# Fitting a nanobody to a plant kinase domain

The binder covers a mostly helical patch on a protein kinase domain-containing protein from Malvoideae, where nonpolar side chains lie among charged ones.

Target: MGSKLSTNGDVYSYGIILLEMLTRKRPMNERFKEGLSLRNFVKTAFPDRVVEIIDPILLQESVRRGSAADIHLQCLNSIFEIGLICSTERPSERMNMSNVITKLCSIRDKLLRPTRLRRGI

Starting nanobody: QVKLQESGGGLVQPGESLTLSCAVSVRISSVYVIGWYRQAPGKQREMVASITRGGITDYLDSVKGRFTVSRDNTKNTVKLQMNSLKPEDTAIYYCNALLRYRGRVRVYWGQGTQVTVSS

Structure prediction before any mutation:
Amino acid sequence: MGSKLSTNGDVYSYGIILLEMLTRKRPMNERFKEGLSLRNFVKTAFPDRVVEIIDPILLQESVRRGSAADIHLQCLNSIFEIGLICSTERPSERMNMSNVITKLCSIRDKLLRPTRLRRGI
Amino acid sequence: QVKLQESGGGLVQPGESLTLSCAVSVRISSVYVIGWYRQAPGKQREMVASITRGGITDYLDSVKGRFTVSRDNTKNTVKLQMNSLKPEDTAIYYCNALLRYRGRVRVYWGQGTQVTVSS
């Protein structure tokens, strides 16, 4: 079945996977006890404090990009947002998989743009 | 305003050591990542070492075991200890910092300090 026929459960699981990848924390991590979930951990920090919970290796990569660091950080924030929308408690409020793929491809394209080709010249 | 100032560069013989310091005008405990970069004549700037607020370090492969990055929150500096220096380590060394200033998270750069290892 194509992405247009994905179930709400599939989208939810994908959302949790995105959050796990960004934070390097599994949903079953010991810190997630009684009332604290990976999603809530992320939601509390988003959008202004994601730098405090993101995998530090991703932050080091952002800084390595030099003048493109802002673009990289913006892309990471966008992936966090997708993960949160996909893992929303109410299934009807989740993004469908086709839109998830479209947005992630757009983000990937921004990340692959050569550093000498800057936005906002 | 955010300012970074490198110091400790100089001319040394192969095998000798230098310690670079990066002074930051904001509390270093609030800086998310501090990195050391170098640029040799005719080459692109490359990451040499970095350290996160939580103490996670990363190093360029060719300096692993010779260079050590560390934070000194008391003196509000980040240091790069460079041991067993080689002529290929000759470059201008820069520090940078990822931090929040006036509501925005951005990277700030220092002016650089020259390290020259004679052959």

Numbering runs sequentially along each chain, not by an antibody scheme. Every structure and effect here is computed, not measured. Swaps always refer to the binder, and each variant is built on and compared with the running best, initially the starting nanobody.

## I34M, T52N, I56N and R100K

What happens to predicted affinity when these swaps are introduced?

Result: It holds steady, and the running best stays. The pose shifts: in CDR2, N52 and N56 give up packing against target P56, while K100 in CDR3 lacks arginine's hydrogen bond to the target D48 backbone. M34 makes no steady contact. New contacts, including binder Y32 against target L73, may compensate.

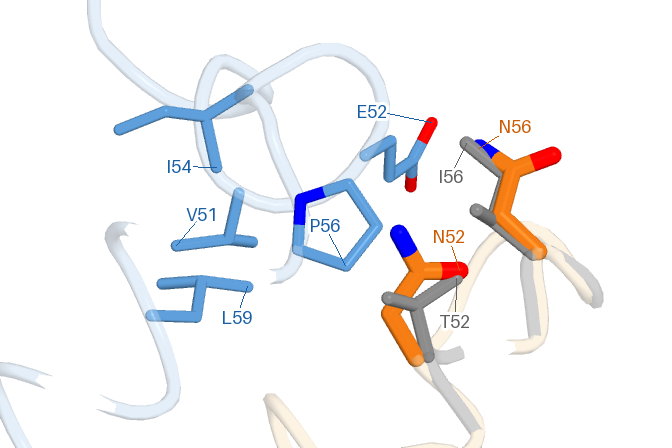
T52N and I56N near target V51, E52 and P56, with old side chains gray, new ones orange and target residues blue. The close-ups each come from a single predicted structure, whose polar contacts are dashed; a bond that most other predictions lack is treated as absent in the text.

## N96E

Is the N96E variant a weaker or stronger predicted partner?

Result: Much weaker, it appears. N96 in CDR3 only grazes target V63, yet glutamate leaves no reliable pose. A charge beside this nonpolar residue may be costly to bury.

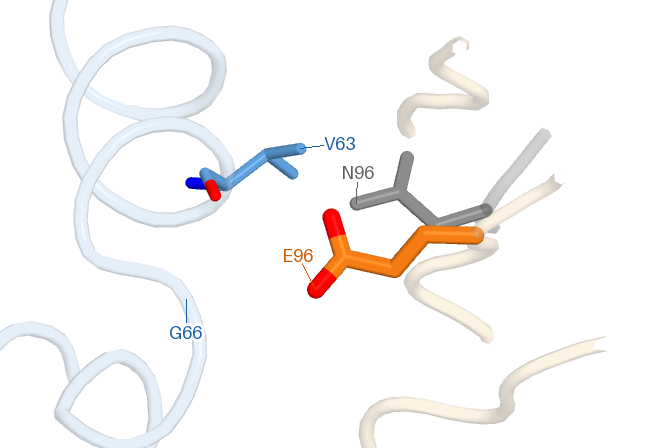
N96E beside target V63 and G66.

## S50I, L98F, V105I and R106V

If you tried these swaps, what outcome would you anticipate?

Result: A large predicted decline, with no dependable pose. Binder S50 loses the hydroxyl that bonds to target Q60, and R106 the charge that pairs with target D70. L98 and V105, which rest against nonpolar target residues, both grow. No single swap can be blamed.

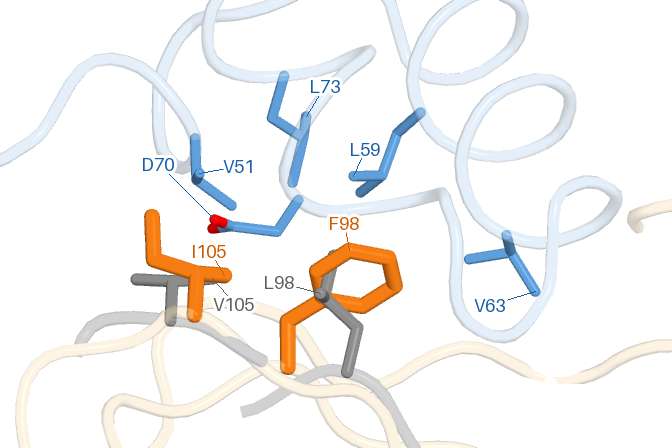
L98F and V105I among target V51, L59, V63 and L73.

## R100E

What happens to predicted affinity with R100E?

Result: It falls sharply, and the pose becomes uncertain. Arginine donates a hydrogen bond to the target D48 backbone, which glutamate cannot do. Since the earlier K100 variant fares adequately without that bond, repulsion from the acidic D48 is the likelier cause.

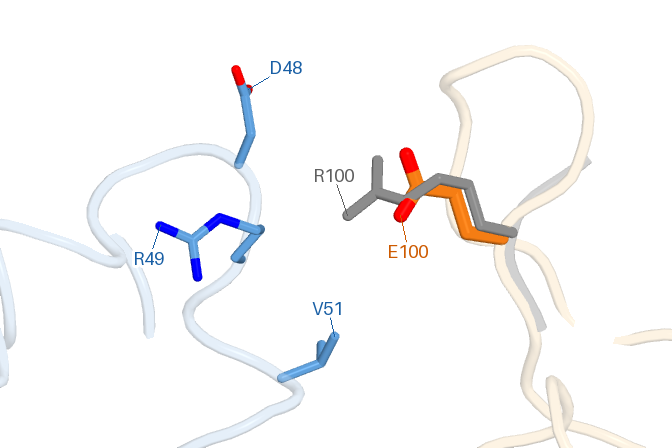
R100E near target D48 and R49, laid onto the earlier pose.

## I28V, I34M, T52N and V107I

Is this variant a weaker or stronger predicted partner?

Result: Apparently neither, so it is not kept. N52 hydrogen-bonds to target Q60, and I107 reaches target A69 as well as V63. However, binder positions 52 and 56 both let go of target P56, perhaps cancelling the gains. V28 and M34 make no steady contact.

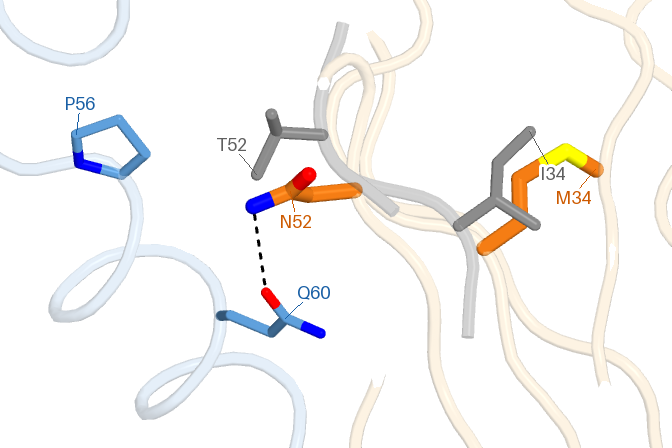
T52N and I34M, shown with target P56 and Q60.

## R53N

What outcome would you anticipate from R53N?

Result: A steep predicted decline. R53 in CDR2 only brushes target E52, so direct contacts hardly explain why the pose becomes unreliable. A positive charge near that glutamate may help from a distance.

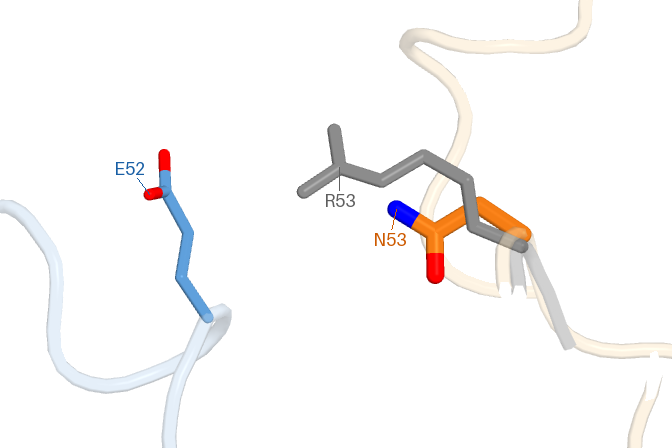
R53N near target E52, laid onto the earlier pose.

## V33M, S50T, L98V and V107I

What happens to predicted affinity with these swaps?

Result: It drops greatly, with no credible pose. Binder V33 and L98 both sit against target L59 and V63, and lengthening one while shortening the other may spoil the fit. T50 also adds bulk near target Q60. I107 was tolerated earlier, making it a less likely culprit.

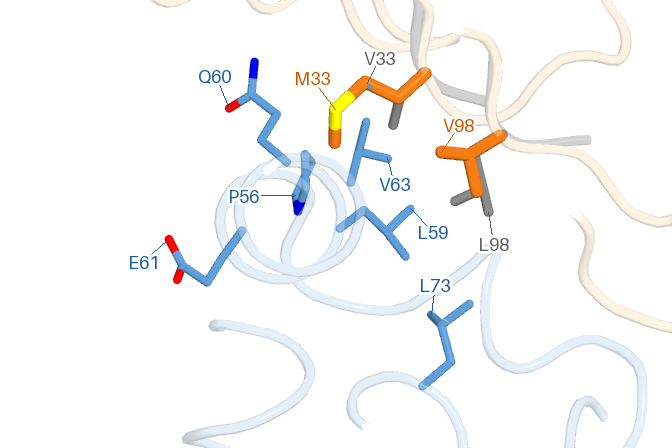
V33M and L98V around target L59 and V63, laid onto the earlier pose.

## Y32R, I56L and R100E

Is this variant a weaker or stronger predicted partner?

Result: Far weaker, it appears, with no settled pose. The swaps remove the CDR1 ring lying against target V51 and E52 and reshape the side chain on target P56. R100E alone causes a comparable fall, so the others cannot be judged.

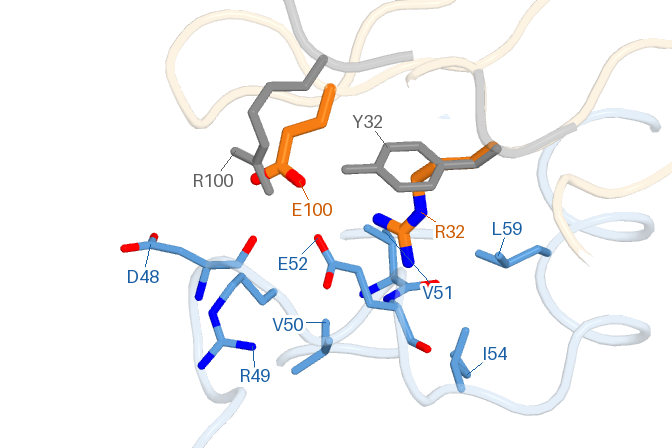
Y32R and R100E near target D48, V51 and E52, laid onto the earlier pose.

## V33L, T52N and R106A

What outcome would you anticipate from these swaps?

Result: A large predicted decline, leaving the pose in doubt. N52 has been tolerated before, so suspicion falls on L33 crowding target L59 and V63, or on A106 losing the salt bridge to target D70.

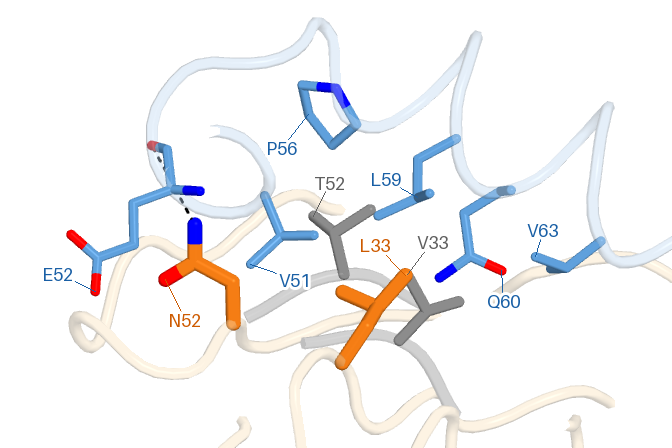
V33L and T52N near target P56, L59, Q60 and V63.

## T57L, L98Q and R106A

What happens to predicted affinity with these swaps?

Result: It plunges, and no trustworthy pose emerges. Q98 puts a polar amide where leucine meets target L59 and V63, and A106 cannot pair with target D70. Either could matter, while binder T57 only skims target Q60.

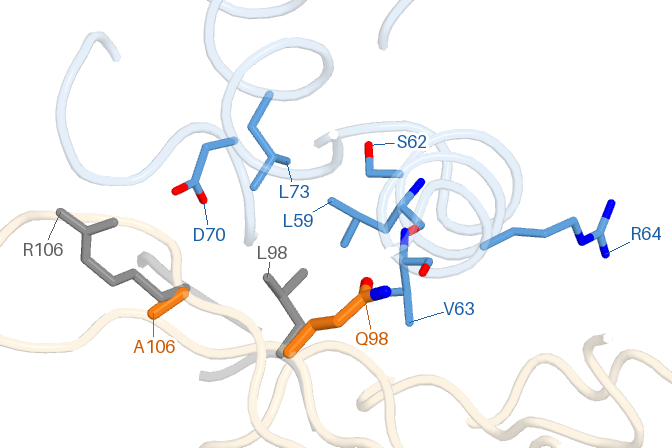
L98Q and R106A near target L59, V63 and D70, laid onto the earlier pose.

## R53K, D58E and R100S

Is this variant a weaker or stronger predicted partner?

Result: Stronger, it appears, and it becomes the running best. The longer E58 in CDR2 keeps the salt bridge to target R64 and adds packing against R64 and Q60, a plausible but unisolated source of the gain. Neither K53 nor S100 makes steady contact, though K53 stays positive and S100 avoids a negative charge.

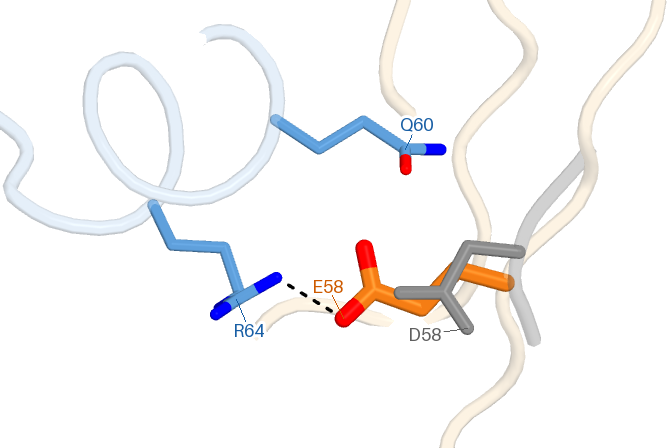
D58E beside target Q60 and R64.

## I51F

What outcome would you anticipate from I51F?

Result: A predicted decline. Either side chain at this CDR2 position scarcely meets target Q60. Binder Y37 loses its packing on target V63 and E58 its packing on R64, suggesting that the bulky ring disturbs the interface indirectly.

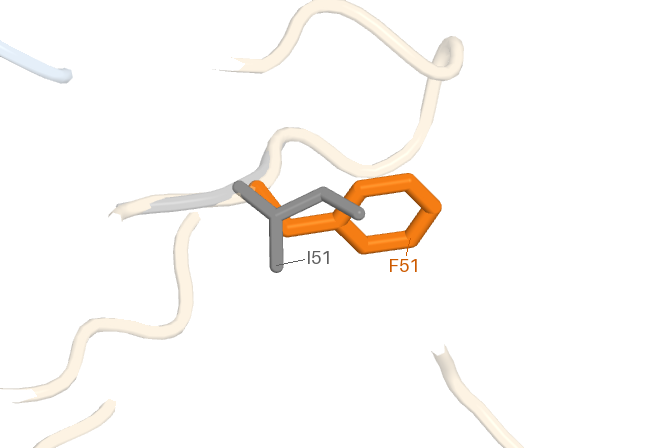
I51F, with no target residue close enough to draw.

## S50E, T52V and L98F

What happens to predicted affinity with these swaps?

Result: It falls steeply, with no reliable pose. Around target Q60, a charge replaces the hydrogen-bonding S50, and T52 loses its hydroxyl. F98 may also crowd target L59 and V63, but these effects cannot be separated.

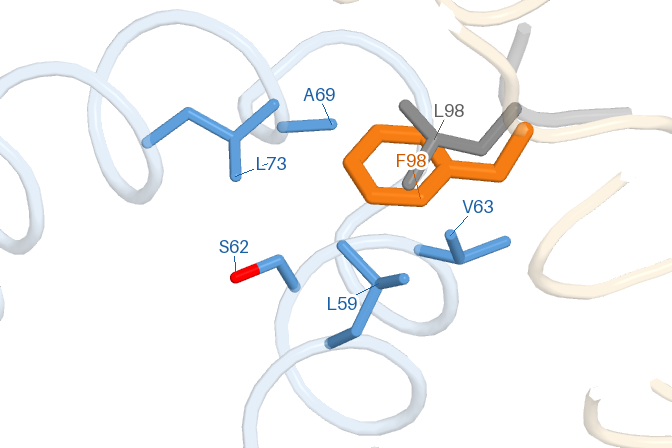
L98F among target L59, V63 and L73.

## V107L

Is the V107L variant a weaker or stronger predicted partner?

Result: Stronger, it appears, and L107 is carried forward. In the running best, this CDR3 valine only grazes target V63 and A69. Leucine nestles against both and against G66, probably filling spare room. Binder Y37 and W109 also gain contact with target G66.

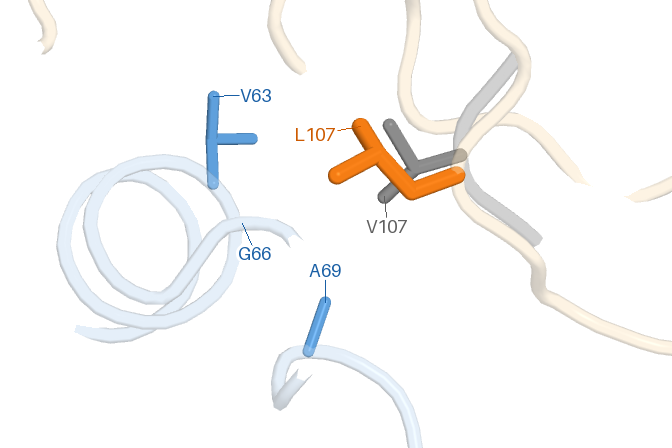
V107L against target V63, G66 and A69.

## G54T

What outcome would you anticipate from G54T?

Result: A predicted decline. Threonine adds only a glancing contact with target P56, while binder Y37 and W109 lose target G66 and binder M47 loses target R64. Glycine may allow a CDR2 backbone shape that threonine resists.

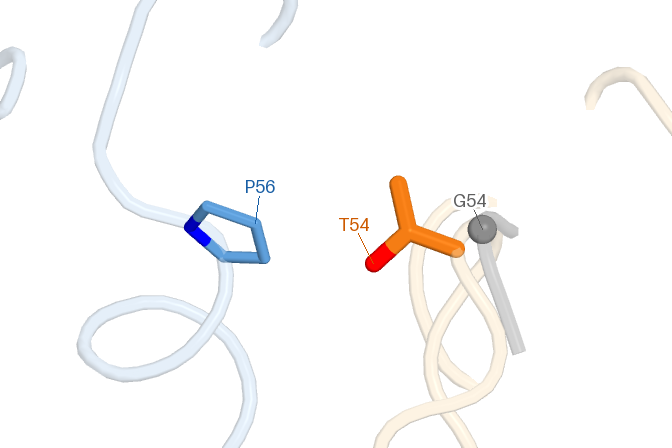
G54T near target P56.

## V33Y, T57L and V105R

What happens to predicted affinity with these swaps?

Result: It drops sharply, and the pose is unresolved. Y33 needs much more room than valine against target L59, Q60 and V63, and R105 brings a charge to the nonpolar target V51 and L73. Both look more suspect than the peripheral L57.

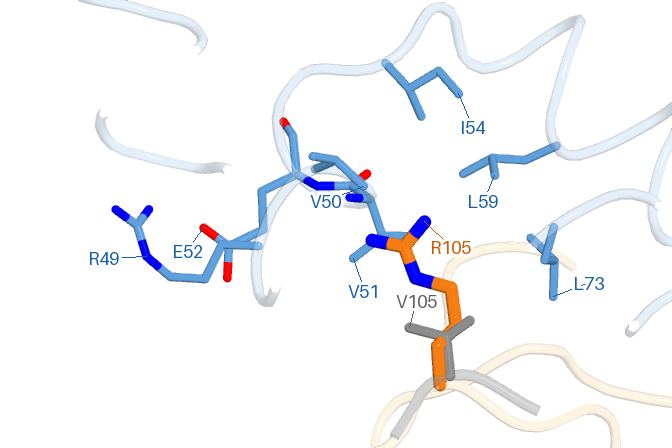
V105R near target V51 and L73, laid onto the earlier pose.

## I28V, V31I, I34M and S100R

Is this variant a weaker or stronger predicted partner?

Result: Stronger, it appears, and all the swaps are kept. R100 restores the hydrogen bond to the target D48 backbone. The CDR1 swaps make no steady contact, but neighboring Y32 gains a hydrogen bond and packing with target E52. Either change may outweigh Y37 and W109 slipping off target G66.

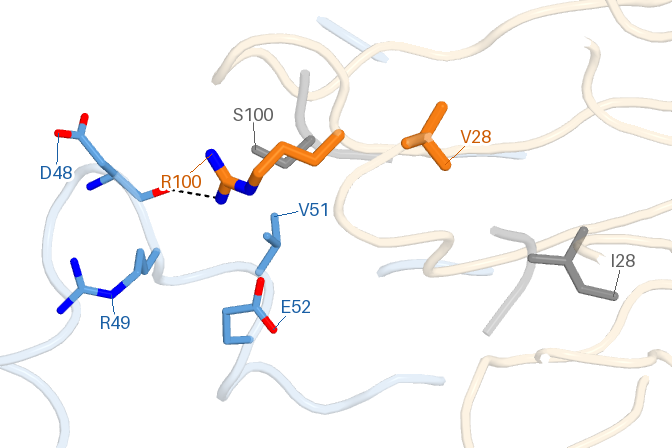
S100R and I28V, shown with target D48 and E52.

## S30G, V105L and L107R

What outcome would you anticipate from these swaps?

Result: A large predicted decline, with no dependable pose. R107 places a charge where leucine fits target V63, G66 and A69, a plausible cause. L105 also adds bulk at target V51, and G30 removes a side chain that brushes target E52.

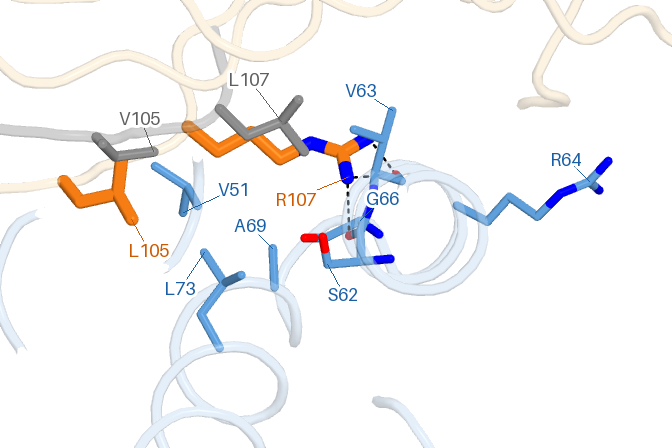
L107R and V105L near target V51, V63, G66 and A69.

## The overall best

The best design carries I28V, V31I, I34M, R53K, D58E and V107L. It is predicted to bind far better than the start, with a confidently modelled interface.

Final nanobody: QVKLQESGGGLVQPGESLTLSCAVSVRVSSIYVMGWYRQAPGKQREMVASITKGGITEYLDSVKGRFTVSRDNTKNTVKLQMNSLKPEDTAIYYCNALLRYRGRVRLYWGQGTQVTVSS

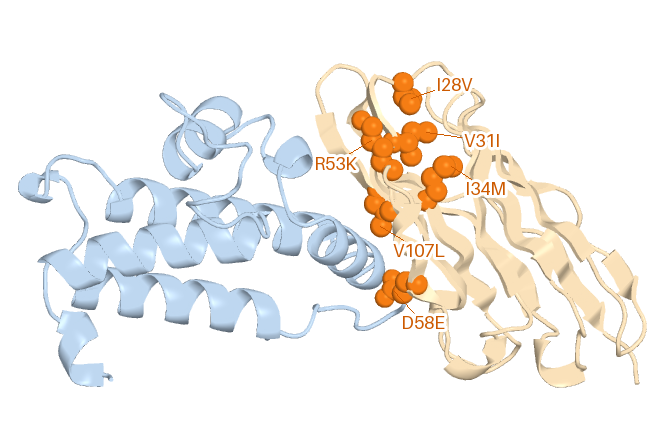
The final complex, with the target pale blue, the binder pale orange and side chains that differ from the start as orange spheres.

## What this target wants

The predictions favor a snug nonpolar center: binder V33 and L98 against target L59 and V63, V105 against target V51, and leucine at 107 reaching target A69. Only the leucine at 107 is supported by an isolated swap.

Around that center, they favor binder Y32 on target E52, small hydroxyl-bearing S50 and T52 at target Q60, and I56 on target P56. Framework Y37 and M47, with the long acidic E58, hold target R64. Arginine suits binder position 100, beside target D48, though it is not essential, and position 53 seems to prefer a positive charge.

They disfavor glutamate at binder 96 or 100, asparagine at 53, phenylalanine at 51 and threonine at 54. Changes to binder 33, 50, 98, 105 or 106 always accompany large predicted losses, but only in combinations, so their individual costs remain uncertain.